# Tuning a helical minibinder against an archaeal HhH-GPD protein

A tyrosine near the target's C-terminal end is the landmark of this site, with the binder's opening loop and first helix gathered around it. The target is an HhH-GPD domain-containing protein from Archaea, and the binder is a 67-residue, three-helix design.

Target sequence: MVEKYNGDLNKILNLPYDEAKGKLTTIKGIGPKTADVLLMAIKGEQVLPIDVHIFRIMRRLGIANEKDNYETLRAKLESEIPPAQRTKTHLILIEFGRQICREQNPKCEECPIKGYCKVRRDDMQTLSTFTSSHRL

Starting binder: PPPLSPGERVRRAVRVLRENGRLAEAASRVFAASRTPAERGRELLPELDPDDEEEVRRVIRELDRLH

A model of the two together, with the target as the first chain:
Amino acid sequence: MVEKYNGDLNKILNLPYDEAKGKLTTIKGIGPKTADVLLMAIKGEQVLPIDVHIFRIMRRLGIANEKDNYETLRAKLESEIPPAQRTKTHLILIEFGRQICREQNPKCEECPIKGYCKVRRDDMQTLSTFTSSHRL
Amino acid sequence: PPPLSPGERVRRAVRVLRENGRLAEAASRVFAASRTPAERGRELLPELDPDDEEEVRRVIRELDRLH
Repeated sequence: MVEKYNGDLNKILNLPYDEAKGKLTTIKGIGPKTADVLLMAIKGEQVLPIDVHIFRIMRRLGIANEKDNYETLRAKLESEIPPAQRTKTHLILIEFGRQICREQNPKCEECPIKGYCKVRRDDMQTLSTFTSSHRL
Repeated sequence: PPPLSPGERVRRAVRVLRENGRLAEAASRVFAASRTPAERGRELLPELDPDDEEEVRRVIRELDRLH
């Protein structure tokens, strides 16, 4: 087996995060989310990758807005979540999005964080004076 | 009372979710299930040439299945 593959990839993964991510994203089919997942899973990088579930949750909480992209939302969450907690938080947010804050038919009655949900709180206050379903 | 800042709302919401035993257990099961394919990926990652397009695609497919 040719060891150059092992050495080349290990050299990339041992680089500082920004450099490793930059080199990984030059690989066809690897974008910034995939690179972050790779670095988190294989090297234990303390990054919080943003998937579609997390994006949806953060939009519903009022944290993500229409100007956010992958990198800006990741930076927002990382500024609030200590490095040591990021991997566990990533996994928990994904499960929360799969099981409770689903894209369709979210289980808001079972939602442990409904008190922090901007859509729910603002809808209750706004809708009492209007019957509009316009965004909050 | 004044509304929480977006940052404080995130911190408190995440804390509640992290302390939810059912979500924590479910996340642990997902992590454990992903380790077997990830262990295969780690065995193959040392051999991965970033310029080997077929092998890169294979690794991506395995990671996409997990995440």

All structures and binding effects here are computed, and none is measured.

That tyrosine is the target's Y116. From there, binder helix 1 runs over a hydrophobic surface including I113, F96 and I63, helix 2 covers L91 and I92, and helix 3 reaches toward K28 and L38. Each step edits one binder residue and is compared with the reference, the best design so far.

## Step 1: A13->S

Here's what A13->S does to this binder: it leaves predicted affinity about unchanged. In helix 1, the alanine lies against target I113 and Y116, while serine keeps only I113. A small polar group seems tolerable here, but the reference stays.

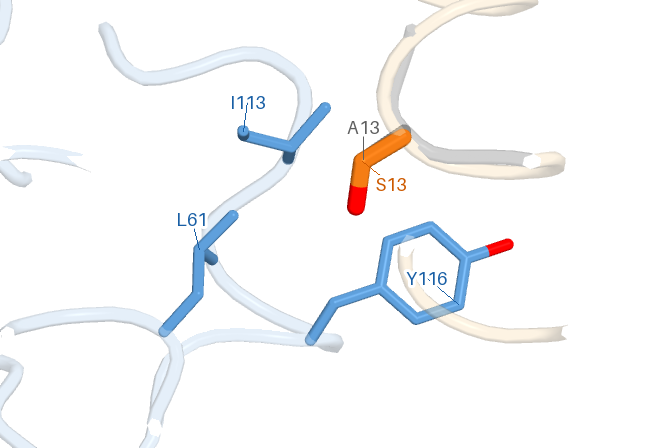
A13->S beside target L61, I113 and Y116, with the old side chain gray, the new one orange and target residues blue. Here and below, any dashes link polar atoms that lie close in one sampled model; the text goes by what most predictions agree on, which may be fewer bonds.

## Step 2: L45->I

With L45->I, computed affinity roughly matches the reference. This helix 2 leucine touches target I42; isoleucine keeps that contact and adds L9. Either isomer apparently fits this pose, and leucine is retained.

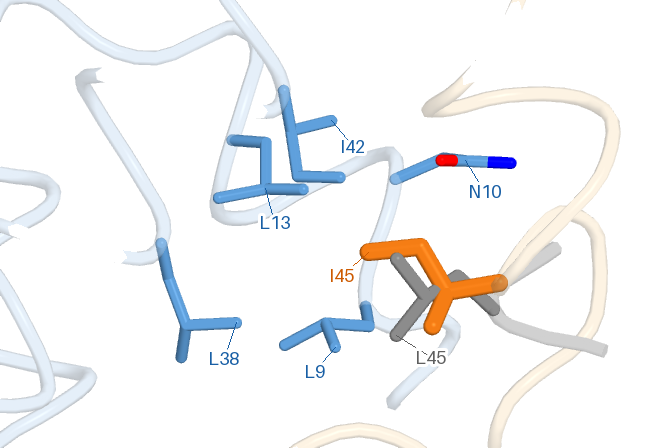
L45->I with target L9, L38 and I42.

## Step 3: L63->F

L63->F is predicted to be affinity-neutral. The helix 3 leucine rests on target L38, whereas phenylalanine merely grazes L38, A41 and I42. The larger ring finds no snug seat, and the edit is dropped.

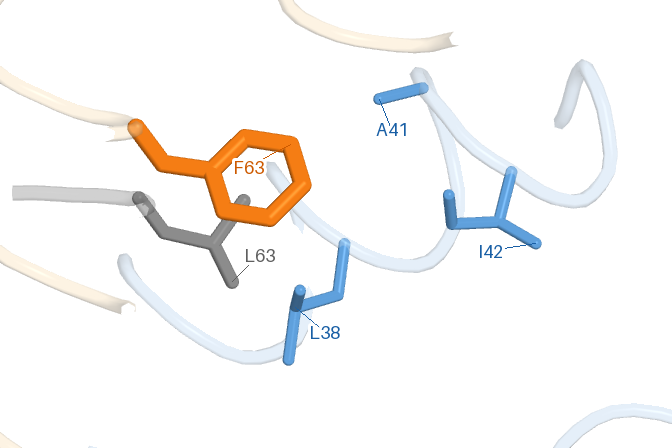
L63->F with target L38, A41 and I42.

## Step 4: P6->L

The P6->L variant is expected to bind about as well as the reference. Early in helix 1, proline only brushes target I63, and leucine makes firmer contact. The pose shifts, however, and binder E53 loses its salt bridge to target K28, perhaps offsetting the gain. Proline stays.

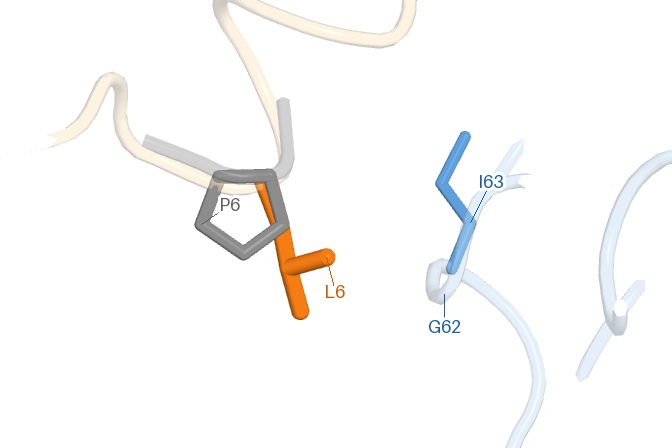
P6->L near target G62 and I63.

## Step 5: L17->W

L17->W sharply lowers predicted affinity. In helix 1, leucine sits against target F96 and I113; with tryptophan, the binder cannot be placed reliably. There are no new contacts to read, but the indole is probably too bulky for this hydrophobic recess. The edit is rejected.

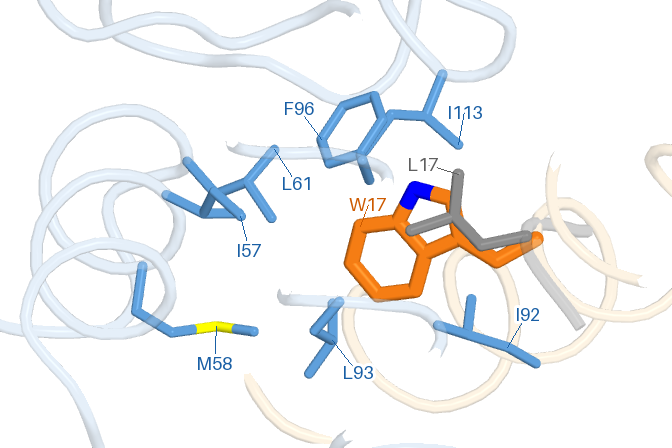
L17->W among target M58, L61, L93, F96 and I113.

## Step 6: R18->W

For R18->W, modelled affinity is level with the reference. The helix 1 arginine lies along target Q85 and I92. Tryptophan keeps both, adds K88 and hydrogen-bonds to T89. This spot evidently has room for an indole without rewarding it, so arginine remains.

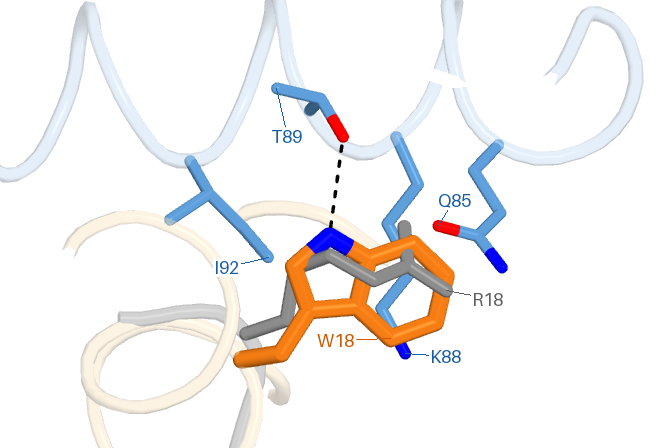
R18->W with target Q85, K88, T89 and I92.

## Step 7: D49->F

The prediction classes D49->F as neutral for affinity. The aspartate, in the loop before helix 3, has no steady partner, while phenylalanine reaches target K33, T34 and V37. As the pose shifts, binder L48 leaves target L9 and binder L45 trades I42 for L38. It looks like an even exchange and is not kept.

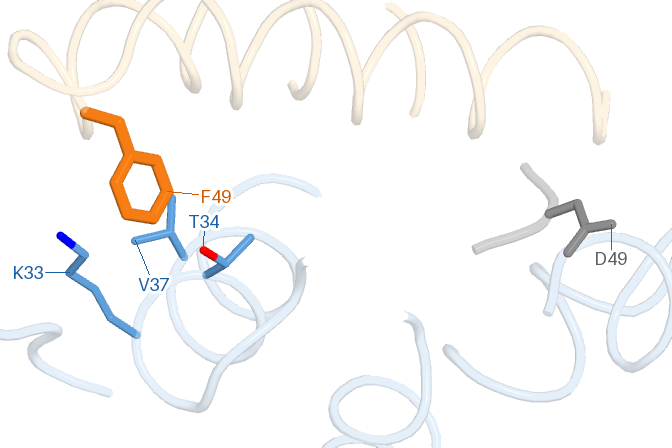
D49->F near target K33, T34 and V37, with the old binder overlaid on the new pose.

## Step 8: I60->L

I60->L is expected to leave the binder about as able to bind. In helix 3, isoleucine contacts target G29 and I30, and leucine contacts T34 instead. A similar hydrophobe seems to serve equally well, and the reference stands.

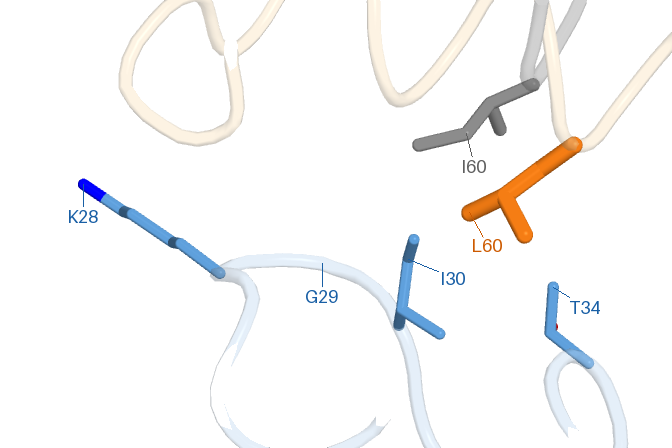
I60->L with target G29, I30 and T34.

## Step 9: D49->L

Here's the effect of D49->L: predicted affinity hardly moves. Unlike the free aspartate, leucine meets target T34 and V37, but the pose shifts and binder L45 and L48 again lose target I42 and L9. Neither hydrophobe brings a net gain at this loop position, so aspartate stays.

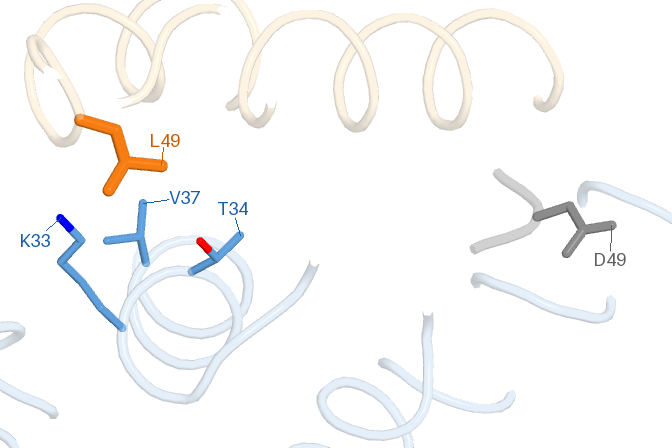
D49->L near target K33, T34 and V37, with the old binder overlaid on the new pose.

## Step 10: G7->A

With G7->A, computed affinity is comparable to the reference. Glycine in helix 1 scarcely reaches target E80, and the added methyl settles against it. Alanine generally suits a helix better, but no benefit shows and the edit is set aside.

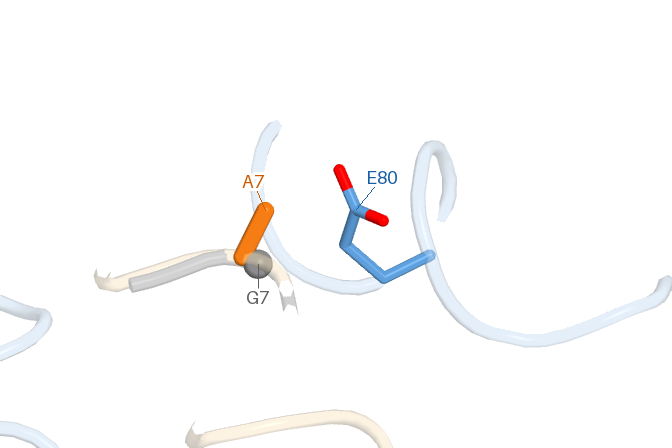
G7->A beside target E80.

## Step 11: D51->A

D51->A is predicted to be strongly affinity-enhancing. Neither side chain holds a steady target contact from this position early in helix 3, so local contacts don't explain the result. The pose shifts: binder L44 meets target A41, and binder D49 hydrogen-bonds to target H53 while approaching the like charge of the target's own D51. Removing a neighboring acid may make that arrangement easier. This variant becomes the reference.

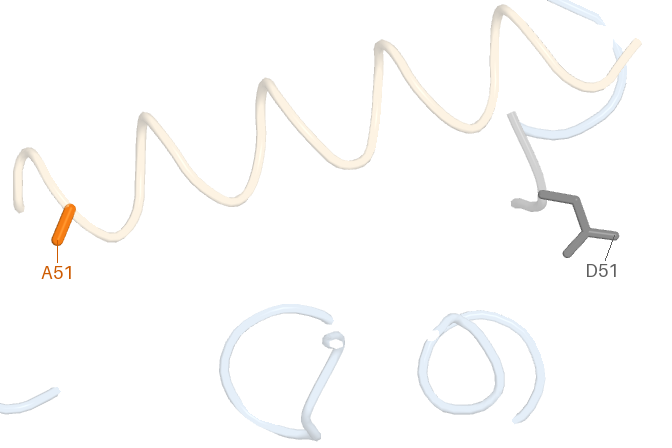
D51->A, with the old binder overlaid on the new pose and no target residue close enough to draw.

## Step 12: S28->D

The S28->D variant is predicted to bind better than the reference. The helix 2 serine has no stable partner, and aspartate just reaches target K88. No salt bridge appears, though the opposite charges may attract. In the shifted pose, binder R22 hydrogen-bonds to target Q99 and binder F31 gains target L91. The new reference carries both D51->A and S28->D.

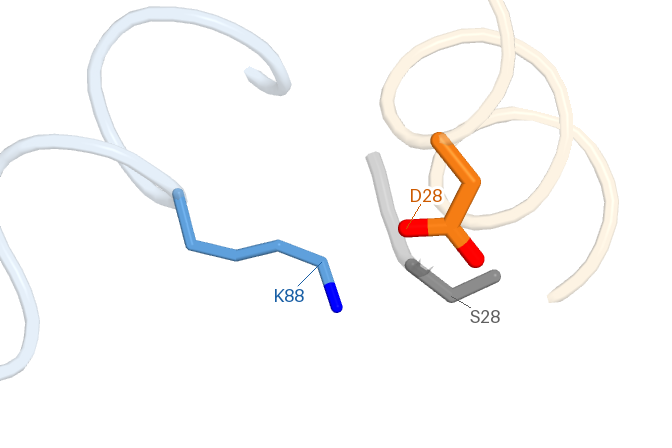
S28->D near target K88.

## Step 13: V30->R

V30->R causes a large drop in predicted affinity. In helix 2, valine rests on target L91; arginine gives that up for a salt bridge with E95. The pose moves, and binder R22 loses its hydrogen bond to target Q99 and salt bridge to E110. The new ion pair seems a poor substitute, and valine stays.

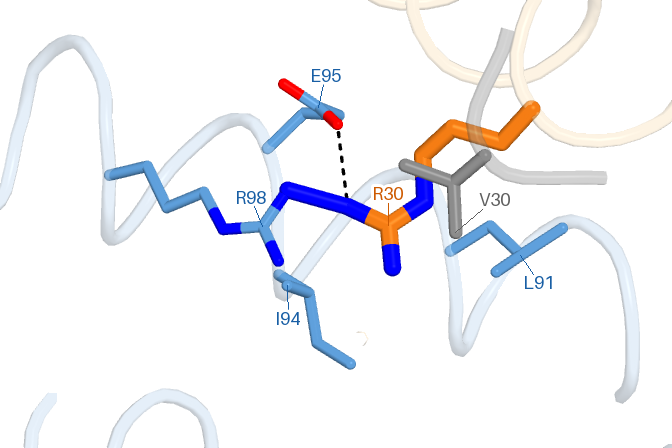
V30->R with target L91, I94, E95 and R98.

## Step 14: L45->I

On the current reference, L45->I brings computed affinity down steeply. Leucine sits on target I42, but isoleucine only skims A41 and I42. The pose shifts, and binder R22 again loses target Q99 and E110. The same edit is neutral in step 2, which suggests that the present pose is less forgiving of a beta-branched side chain. Leucine is kept.

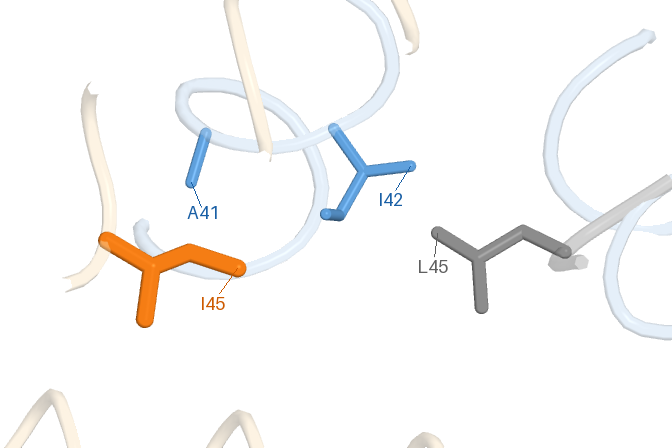
L45->I near target A41 and I42, with the old binder overlaid on the new pose.

## Step 15: P1->L

P1->L comes out as affinity-neutral in the prediction. Neither residue engages the target steadily from the binder's N-terminus, so the extra hydrophobic surface presumably goes unused. The reference is unchanged.

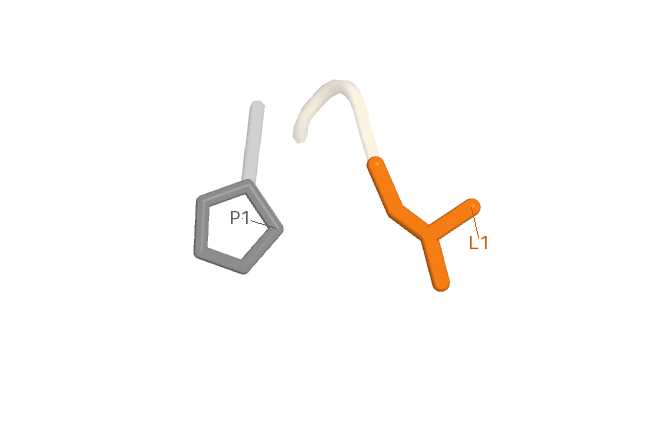
P1->L, with no target residue close enough to draw.

## Step 16: I60->R

I60->R is expected to leave the binder far less able to bind. In the reference pose, this helix 3 isoleucine lies on target L38, and arginine finds no lasting partner. The binder shifts, and its R42 loses a hydrogen bond to the backbone of target I42. Given that leucine is tolerated in step 8, the position appears to want a hydrophobe. The edit is discarded.

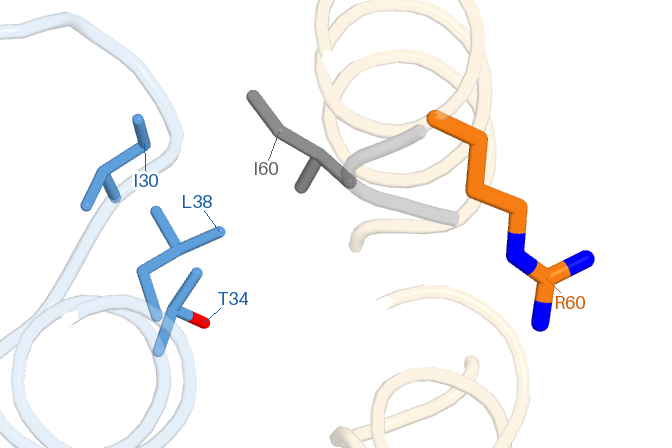
I60->R with target I30, T34 and L38.

## Step 17: H67->Q

Here's what H67->Q does: it lowers predicted affinity. The C-terminal histidine nestles against target V37, M40 and H90, hydrogen-bonding to H90. In a shifted pose, glutamine instead touches target G7 and bonds to its backbone. The ring probably supplies packing that a flexible amide cannot, so histidine stays.

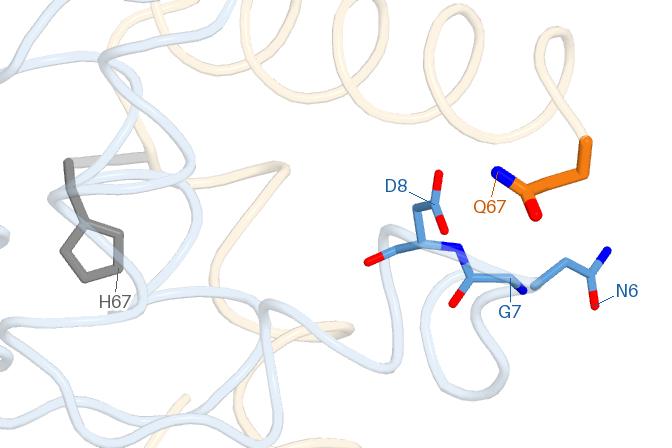
H67->Q near target N6, G7 and D8, with the old binder overlaid on the new pose.

## Step 18: L45->H

With L45->H, modelled affinity falls far below the reference. Histidine abandons leucine's partner, target I42, for V37, and the shifted pose breaks binder R42's bond to the I42 backbone. Since isoleucine also fares poorly on this reference, leucine's shape likely matters as well as its hydrophobicity. The edit is not kept.

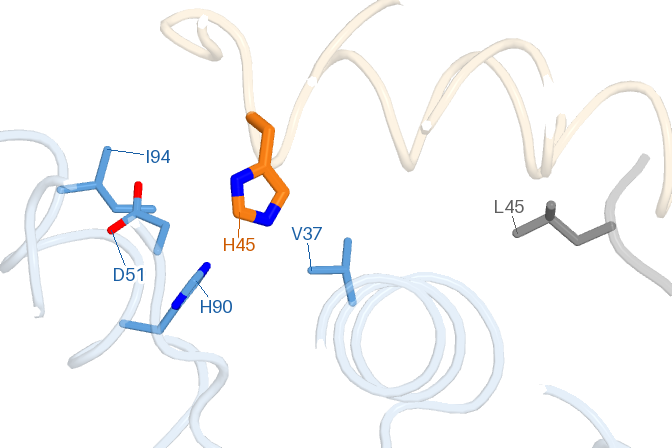
L45->H with target V37, D51, H90 and I94, with the old binder overlaid on the new pose.

## What this target wants from a binder

The best design is the step 12 variant, carrying D51->A and S28->D. Its interface is modelled with confidence, and its predicted binding is far better than the starting design's.

Final binder: PPPLSPGERVRRAVRVLRENGRLAEAADRVFAASRTPAERGRELLPELDPADEEEVRRVIRELDRLH

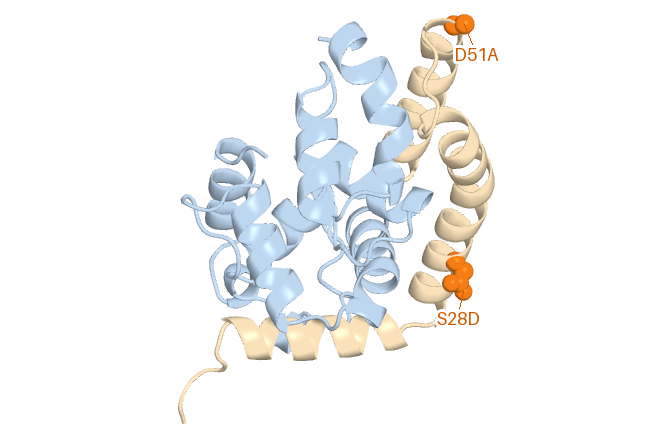
The final complex, with the target pale blue, the binder pale orange and the side chains changed by D51->A and S28->D as orange spheres.

The predictions favor moderately sized hydrophobic side chains on the binder: L17 against target F96 and I113, V30 on L91, L45 on I42, and I60 on L38. Binder V10, V14, V16, L23 and F31 extend that surface, though no step tests them.

Polar contacts complete the modelled interface. Binder H67 bonds to target H90, R11 pairs with E80, D64 with K33, and R22 with E110. That last salt bridge disappears in every variant of the final design predicted to bind worse, although it may simply mark the favored pose. Outside the firm contacts, the predictions prefer alanine to aspartate at binder position 51, and aspartate at 28, near target K88.

They argue against tryptophan at binder position 17, arginine at 30 or 60, glutamine at 67, and isoleucine or histidine at 45 in the final pose. Added hydrophobic bulk at 1, 6, 18, 49 or 63 brings no predicted gain where it is tried, and an edit tolerated in one pose needs checking again once the binder moves.